The target was aspartate 1-decarboxylase, with this sequence: MLLTMLKAKLHRATVTQADLDYEGSIAIDRDLLDASGILPNEQVDVLNITNGARFTTYAIEAPRGSKVIGVNGAAARLVQKNDLVIVVTYCQMPAEEARNYAPTVVLLDEGNLIKKAA

The starting binder was a nanobody of 118 residues: QVQLVESGGGLVQAGGSLRLSCAASGFTVSDHITAWFRRAPGKEREFVAAISAGPGILFYTDSVKGRFTISRDHAKNTVSLQMNSLRPEDTAVYYCATRLPGERDDYWGQGTRVTVSA

Residues are numbered sequentially along each chain, not by an antibody scheme. All structures and binding outcomes described here were computed, and none was measured.

The site ran from a target strand carrying Glu61 and Ala62 into a loop carrying Pro63, Arg64, Ser66 and Val68. In the starting model, the binder's Ile33 and Ala35 (CDR1), Phe47 (framework) and Ala50 (CDR2) gathered around target Pro63. Binder residues 57 to 59, in CDR2, met the target's Gln17, Tyr22, Ala27 and Val68. CDR3 faced a charged patch made of target Arg30, Glu61 and Arg64, while the binder's framework Asp62 formed a salt bridge with target Lys81. Each trial made one edit to the best design so far, called the parent.

In trial 1, A50K made predicted binding far weaker. The binder's Ala50 had rested its methyl group against target Pro63, whereas the lysine variant could not be placed reliably on the target. That left no new contacts to read, but a long, charged side chain was plausibly a poor fit for a small space beside a nonpolar ring. The starting design remained the parent.

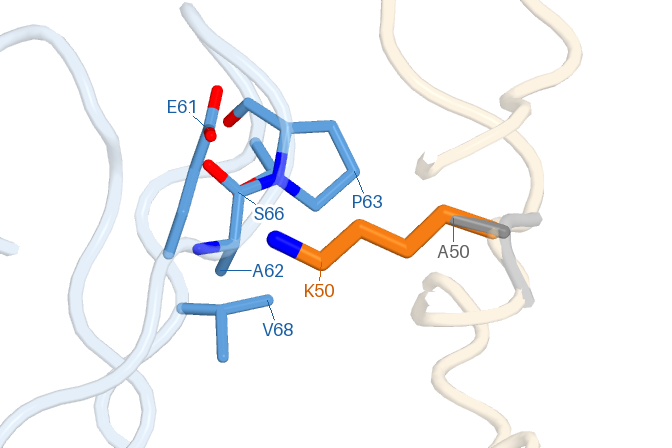
A50K is overlaid on the parent's pose, with the old side chain in gray, the new one in orange, and target Glu61, Ala62, Pro63, Ser66 and Val68 in blue. Only one of the repeated predictions is pictured each time, with dashes for its possible hydrogen bonds; the discussion ignores those that don't recur across predictions.

In trial 2, the binder with S52T was a stronger predicted hit than the parent. Ser52, in CDR2, had made no consistent contact with the target, and threonine only grazed target Glu61. Threonine keeps the hydroxyl and adds a methyl group, which may have filled a little space or steadied the loop, though so faint a contact did not explain the gain. S52T was carried forward.

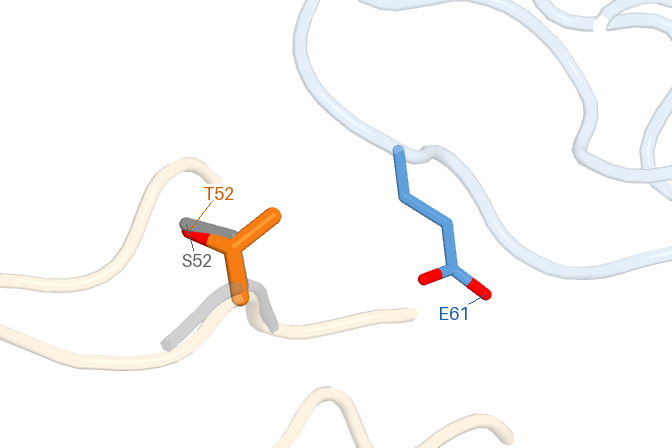
S52T is shown beside target Glu61.

Trial 3 introduced F59N, which made the binder bind far worse in the prediction. The ring of Phe59, in CDR2, had lain against target Gln17, Ala27 and Val68. With asparagine, no dependable arrangement of the complex emerged. Alanine and valine offer only hydrocarbon side chains, so a smaller, polar amide probably lost the hydrophobic contact without finding partners for its own hydrogen bonds. The edit was dropped.

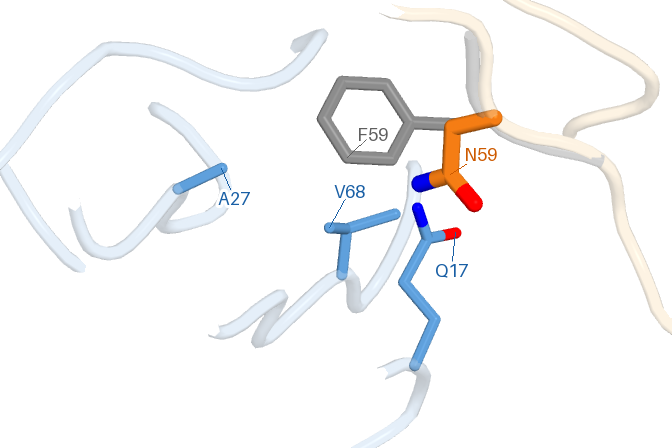
F59N is overlaid on the parent's pose near target Gln17, Ala27 and Val68.

In trial 4, the D106Y variant was expected to bind much more weakly than the parent. Asp106, in CDR3, had formed a salt bridge with target Arg64. Tyrosine instead leaned against that arginine and hydrogen-bonded to its backbone. These contacts apparently did not make up for the lost negative charge, which is understandable in a loop that brought its own Arg99 and Arg104 toward the target's arginines. Asp106 stayed.

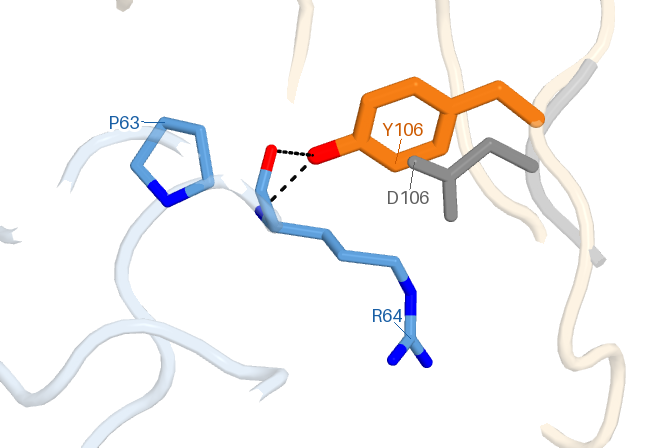
D106Y is shown with target Pro63 and Arg64.

In trial 5, F59D made computed binding far weaker. Where phenylalanine had covered target Gln17, Ala27 and Val68, aspartate left the binder without a trustworthy placement. The likely reason was the same as for asparagine, with the addition that a charged group is costly to remove from water and press against a nonpolar surface. The parent was unchanged.

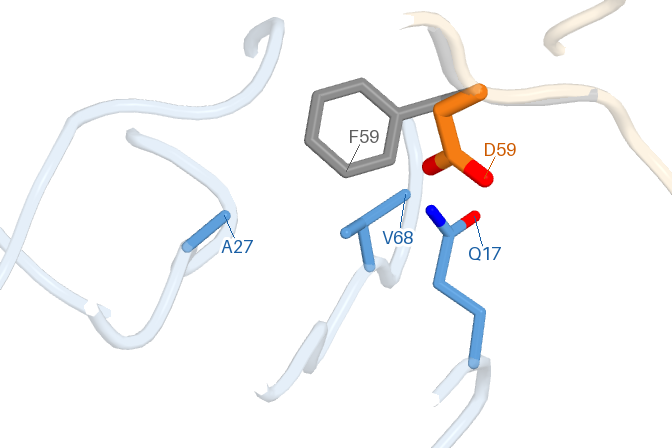
F59D is set on the parent's pose among target Gln17, Ala27 and Val68.

In trial 6, the binder with R99H came out as a stronger hit than the parent in the prediction. Arg99, in CDR3, had been in a mixed environment: it touched target Arg30 and Glu61 and formed a salt bridge with the glutamate, but its positive charge lay close to both Arg30 and Arg64. Histidine hydrogen-bonded to Arg30 and Glu61 and still rested against Arg30. Being shorter and mostly uncharged at neutral pH, it probably eased the repulsion while keeping useful polar contacts. A salt bridge has to be judged together with the charges around it. R99H joined S52T in the parent.

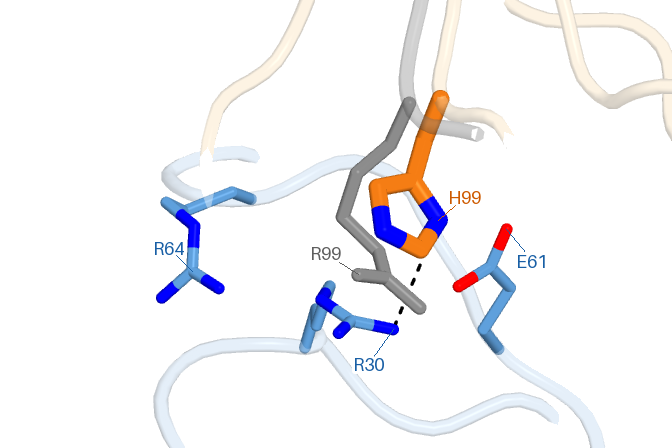
R99H is shown with target Arg30, Glu61 and Arg64.

Trial 7 introduced F59L, which was predicted to make the binder bind better. Leucine kept phenylalanine's contacts with target Ala27 and Val68, and touched Ala62 in place of Gln17. Its neighbours gained contacts too: binder Leu58 now lay against target Tyr22, and the backbone of binder Tyr60 hydrogen-bonded to target Gln17. One reading is that a smaller side chain, still hydrophobic, let this whole stretch settle more closely against the target. F59L was carried forward with the earlier two edits.

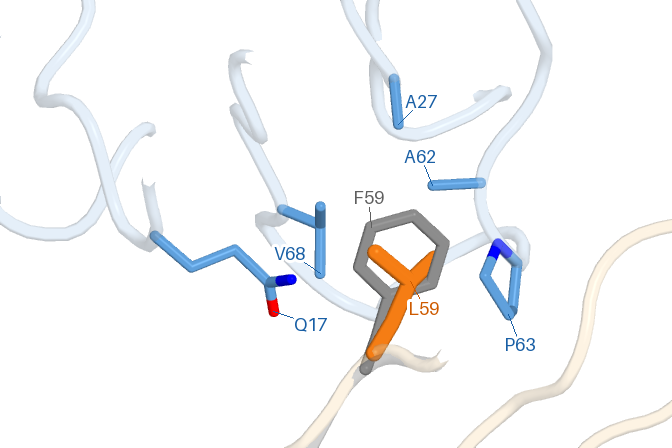
F59L is shown with target Gln17, Ala27, Ala62, Pro63 and Val68.

In trial 8, the I33L variant was expected to bind about as tightly as the parent. At this CDR1 position, isoleucine and leucine both lay against target Glu61, Ala62 and Pro63. The two have the same size and differ in where they branch, and this surface seemed indifferent to the distinction. The parent kept Ile33.

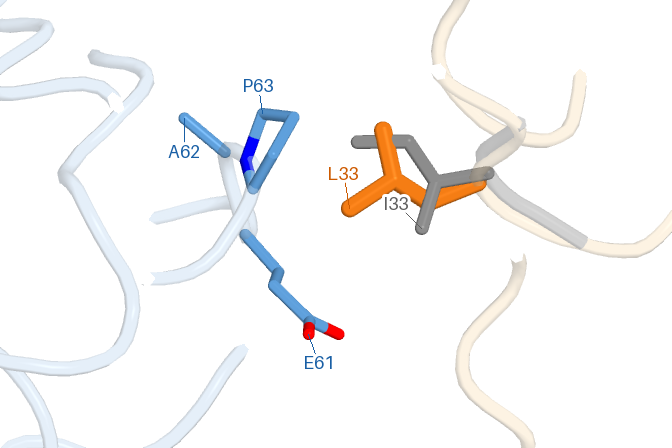
I33L is shown against target Glu61, Ala62 and Pro63.

In trial 9, A50D made modelled binding far weaker. Alanine's contact with target Pro63 gave way to a complex whose geometry was too uncertain to interpret. A positive and a negative side chain had now both fared badly at binder position 50, which suggested that the trouble lay in added bulk or buried charge of either sign. The edit was discarded.

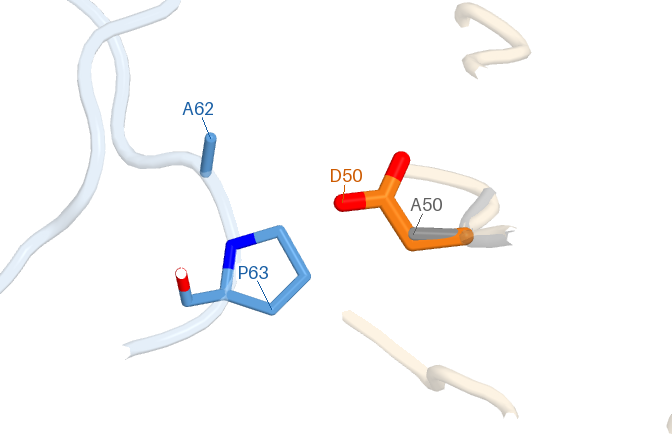
A50D is overlaid on the parent's pose beside target Ala62 and Pro63.

In trial 10, the binder with R104Y was predicted to be a hit comparable to the parent. The backbone of Arg104, in CDR3, had bonded to target Arg64 in the starting design, but in this parent its hydrogen bond went to Arg30. Tyrosine kept that bond, added a backbone bond to Arg64 and also rested against Arg64. The extra contacts brought no clear benefit, a reminder that a fuller-looking interface need not be a better one. Arg104 was retained.

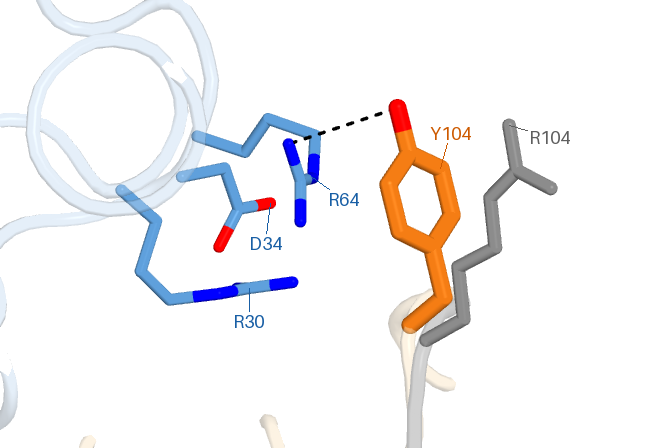
R104Y is shown with target Arg30, Asp34 and Arg64.

Trial 11 introduced L58Q, which made no appreciable difference to how well the binder was predicted to bind. Leu58, in CDR2, had hydrogen-bonded through its backbone to target Gln17 and Tyr22, and had also leaned on Tyr22. Glutamine lost that packing but preserved the hydrogen bonds. The backbone therefore seemed to matter more here than the side chain, and the parent kept Leu58.

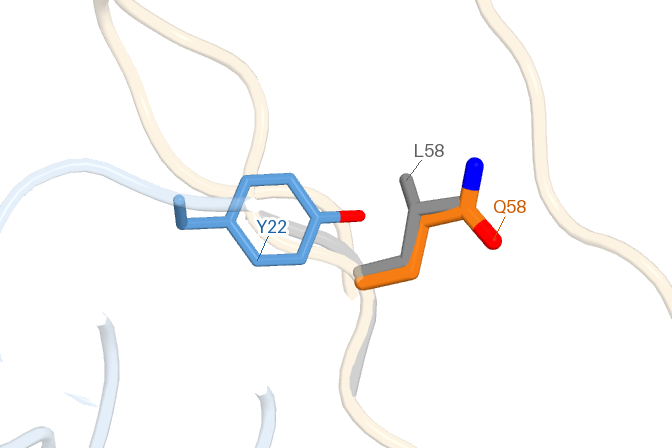
L58Q is shown next to target Tyr22.

In trial 12, the L59T variant was expected to bind far more weakly than the parent. Leucine had nestled against target Ala27, Ala62 and Val68, but with threonine the binder found no convincing position. Threonine is shorter and carries a hydroxyl, so it probably could not cover the same nonpolar patch. Together with asparagine and aspartate, it pointed to a need for both reach and hydrophobic character at position 59. Leu59 stayed.

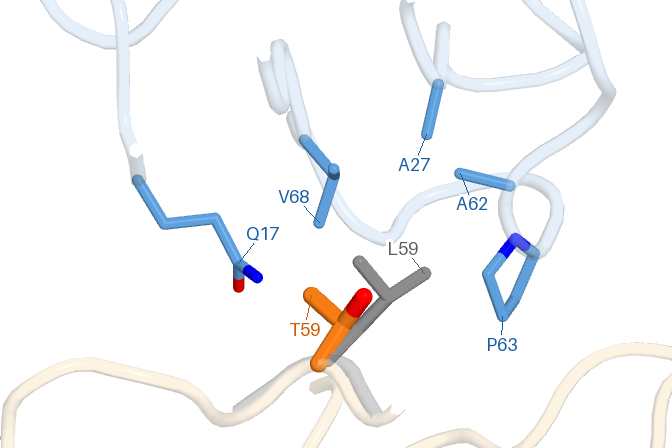
L59T is set on the parent's pose among target Gln17, Ala27, Ala62, Pro63 and Val68.

In trial 13, A50P made predicted binding much weaker. Ala50 had sat against target Pro63, and the variant gave no reliable picture of the complex. Proline is uncharged, so charge could not account for every loss at this position. Its ring adds bulk, restricts the backbone and removes an amide hydrogen, any of which might have disturbed the binder's surface here. The parent kept its alanine.

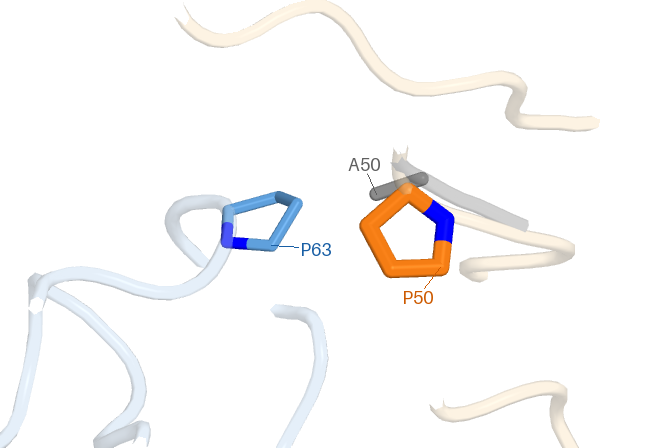
A50P is overlaid on the parent's pose next to target Pro63.

In trial 14, the binder with R104H was, by computation, a hit on a par with the parent. Histidine preserved the backbone hydrogen bond to target Arg30 and added one to Arg64. As with tyrosine, the original bond survived a very different side chain, and the added one brought no evident advantage. The edit was not kept.

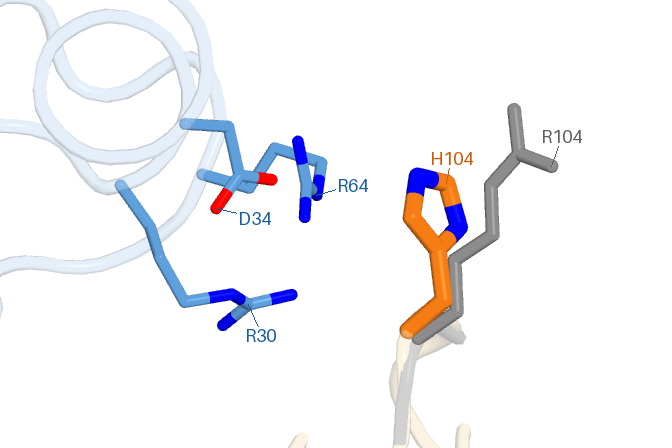
R104H is shown near target Arg30, Asp34 and Arg64.

Trial 15 introduced H99E, which made the binder bind worse in the model. In this parent, His99 touched target Arg30 and Glu61 and hydrogen-bonded to Glu61. Glutamate formed a salt bridge with Arg30, contacted Pro63 and hydrogen-bonded to the backbone of Arg64, but it also put a negative charge close to Glu61. Elsewhere, binder Ile33 lost its contact with Glu61, and binder Asp106 lost the salt bridge that it had by then formed with Arg30. Like arginine before it, glutamate seemed to gain one charged partner at the price of repulsion from another. His99 stayed.

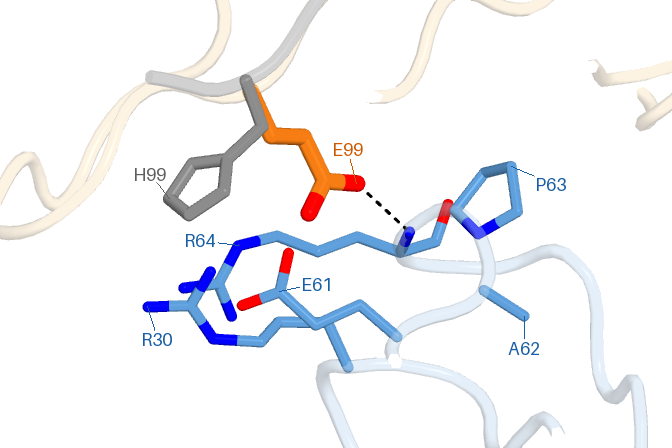
H99E is shown with target Arg30, Glu61, Ala62, Pro63 and Arg64.

In trial 16, the R104N variant was expected to bind roughly as tightly as the parent. Asparagine maintained the backbone hydrogen bond to target Arg30, again suggesting that position 104 worked mainly through its main chain. The backbone bond from binder Tyr60 to target Gln17 disappeared without an evident cost. The parent was unchanged.

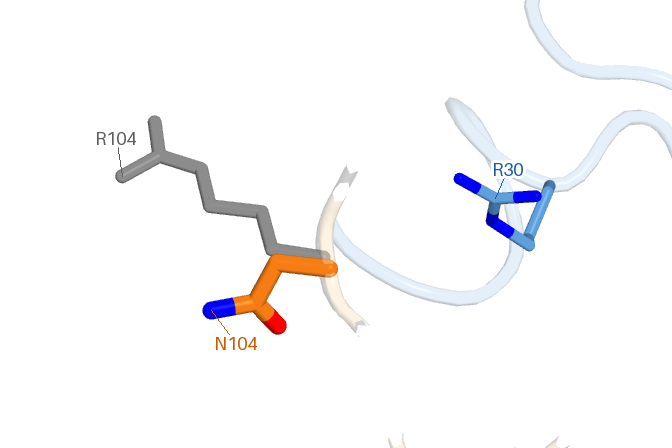
R104N is shown beside target Arg30.

The best design overall carried S52T, F59L and R99H. It had a confidently modelled interface and was predicted to bind far better than the starting nanobody.

Its sequence was: QVQLVESGGGLVQAGGSLRLSCAASGFTVSDHITAWFRRAPGKEREFVAAITAGPGILLYTDSVKGRFTISRDHAKNTVSLQMNSLRPEDTAVYYCATHLPGERDDYWGQGTRVTVSA

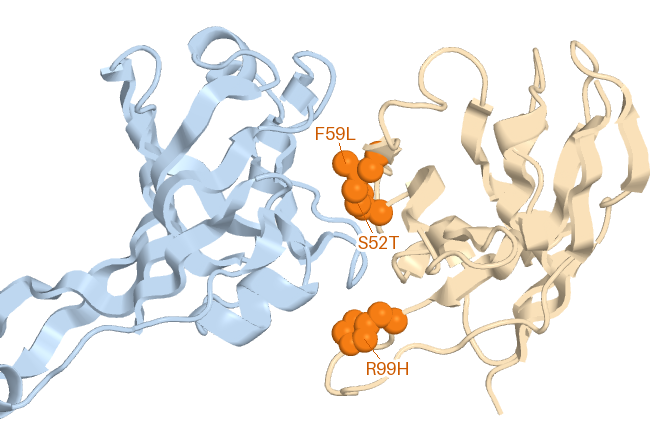
The whole final complex is shown with the target in pale blue, the binder in pale orange, and the side chains that differ from the start as orange spheres.

The predictions favored a binder that fitted nonpolar side chains closely around target Pro63, using Ile33, Ala35, Phe37, Phe47 and Ala50. Position 33 accepted leucine as readily as isoleucine, while position 50 did best with its small alanine. Position 59 needed a sizeable hydrophobic side chain against target Ala27 and Val68, with leucine preferred to phenylalanine. Threonine was preferred to serine at position 52, for reasons the contacts left unclear.

At the target's charged patch, the predictions favored histidine at binder position 99, between Arg30 and Glu61, and aspartate at 106 to pair with a target arginine. Binder positions 58 and 104 hydrogen-bonded through their backbones and tolerated the replacements tried. The things to avoid, on this computed evidence, were charged residues or proline at 50, short polar or charged side chains at 59, a full charge of either sign at 99, and trading the salt bridge at 106 for aromatic contact.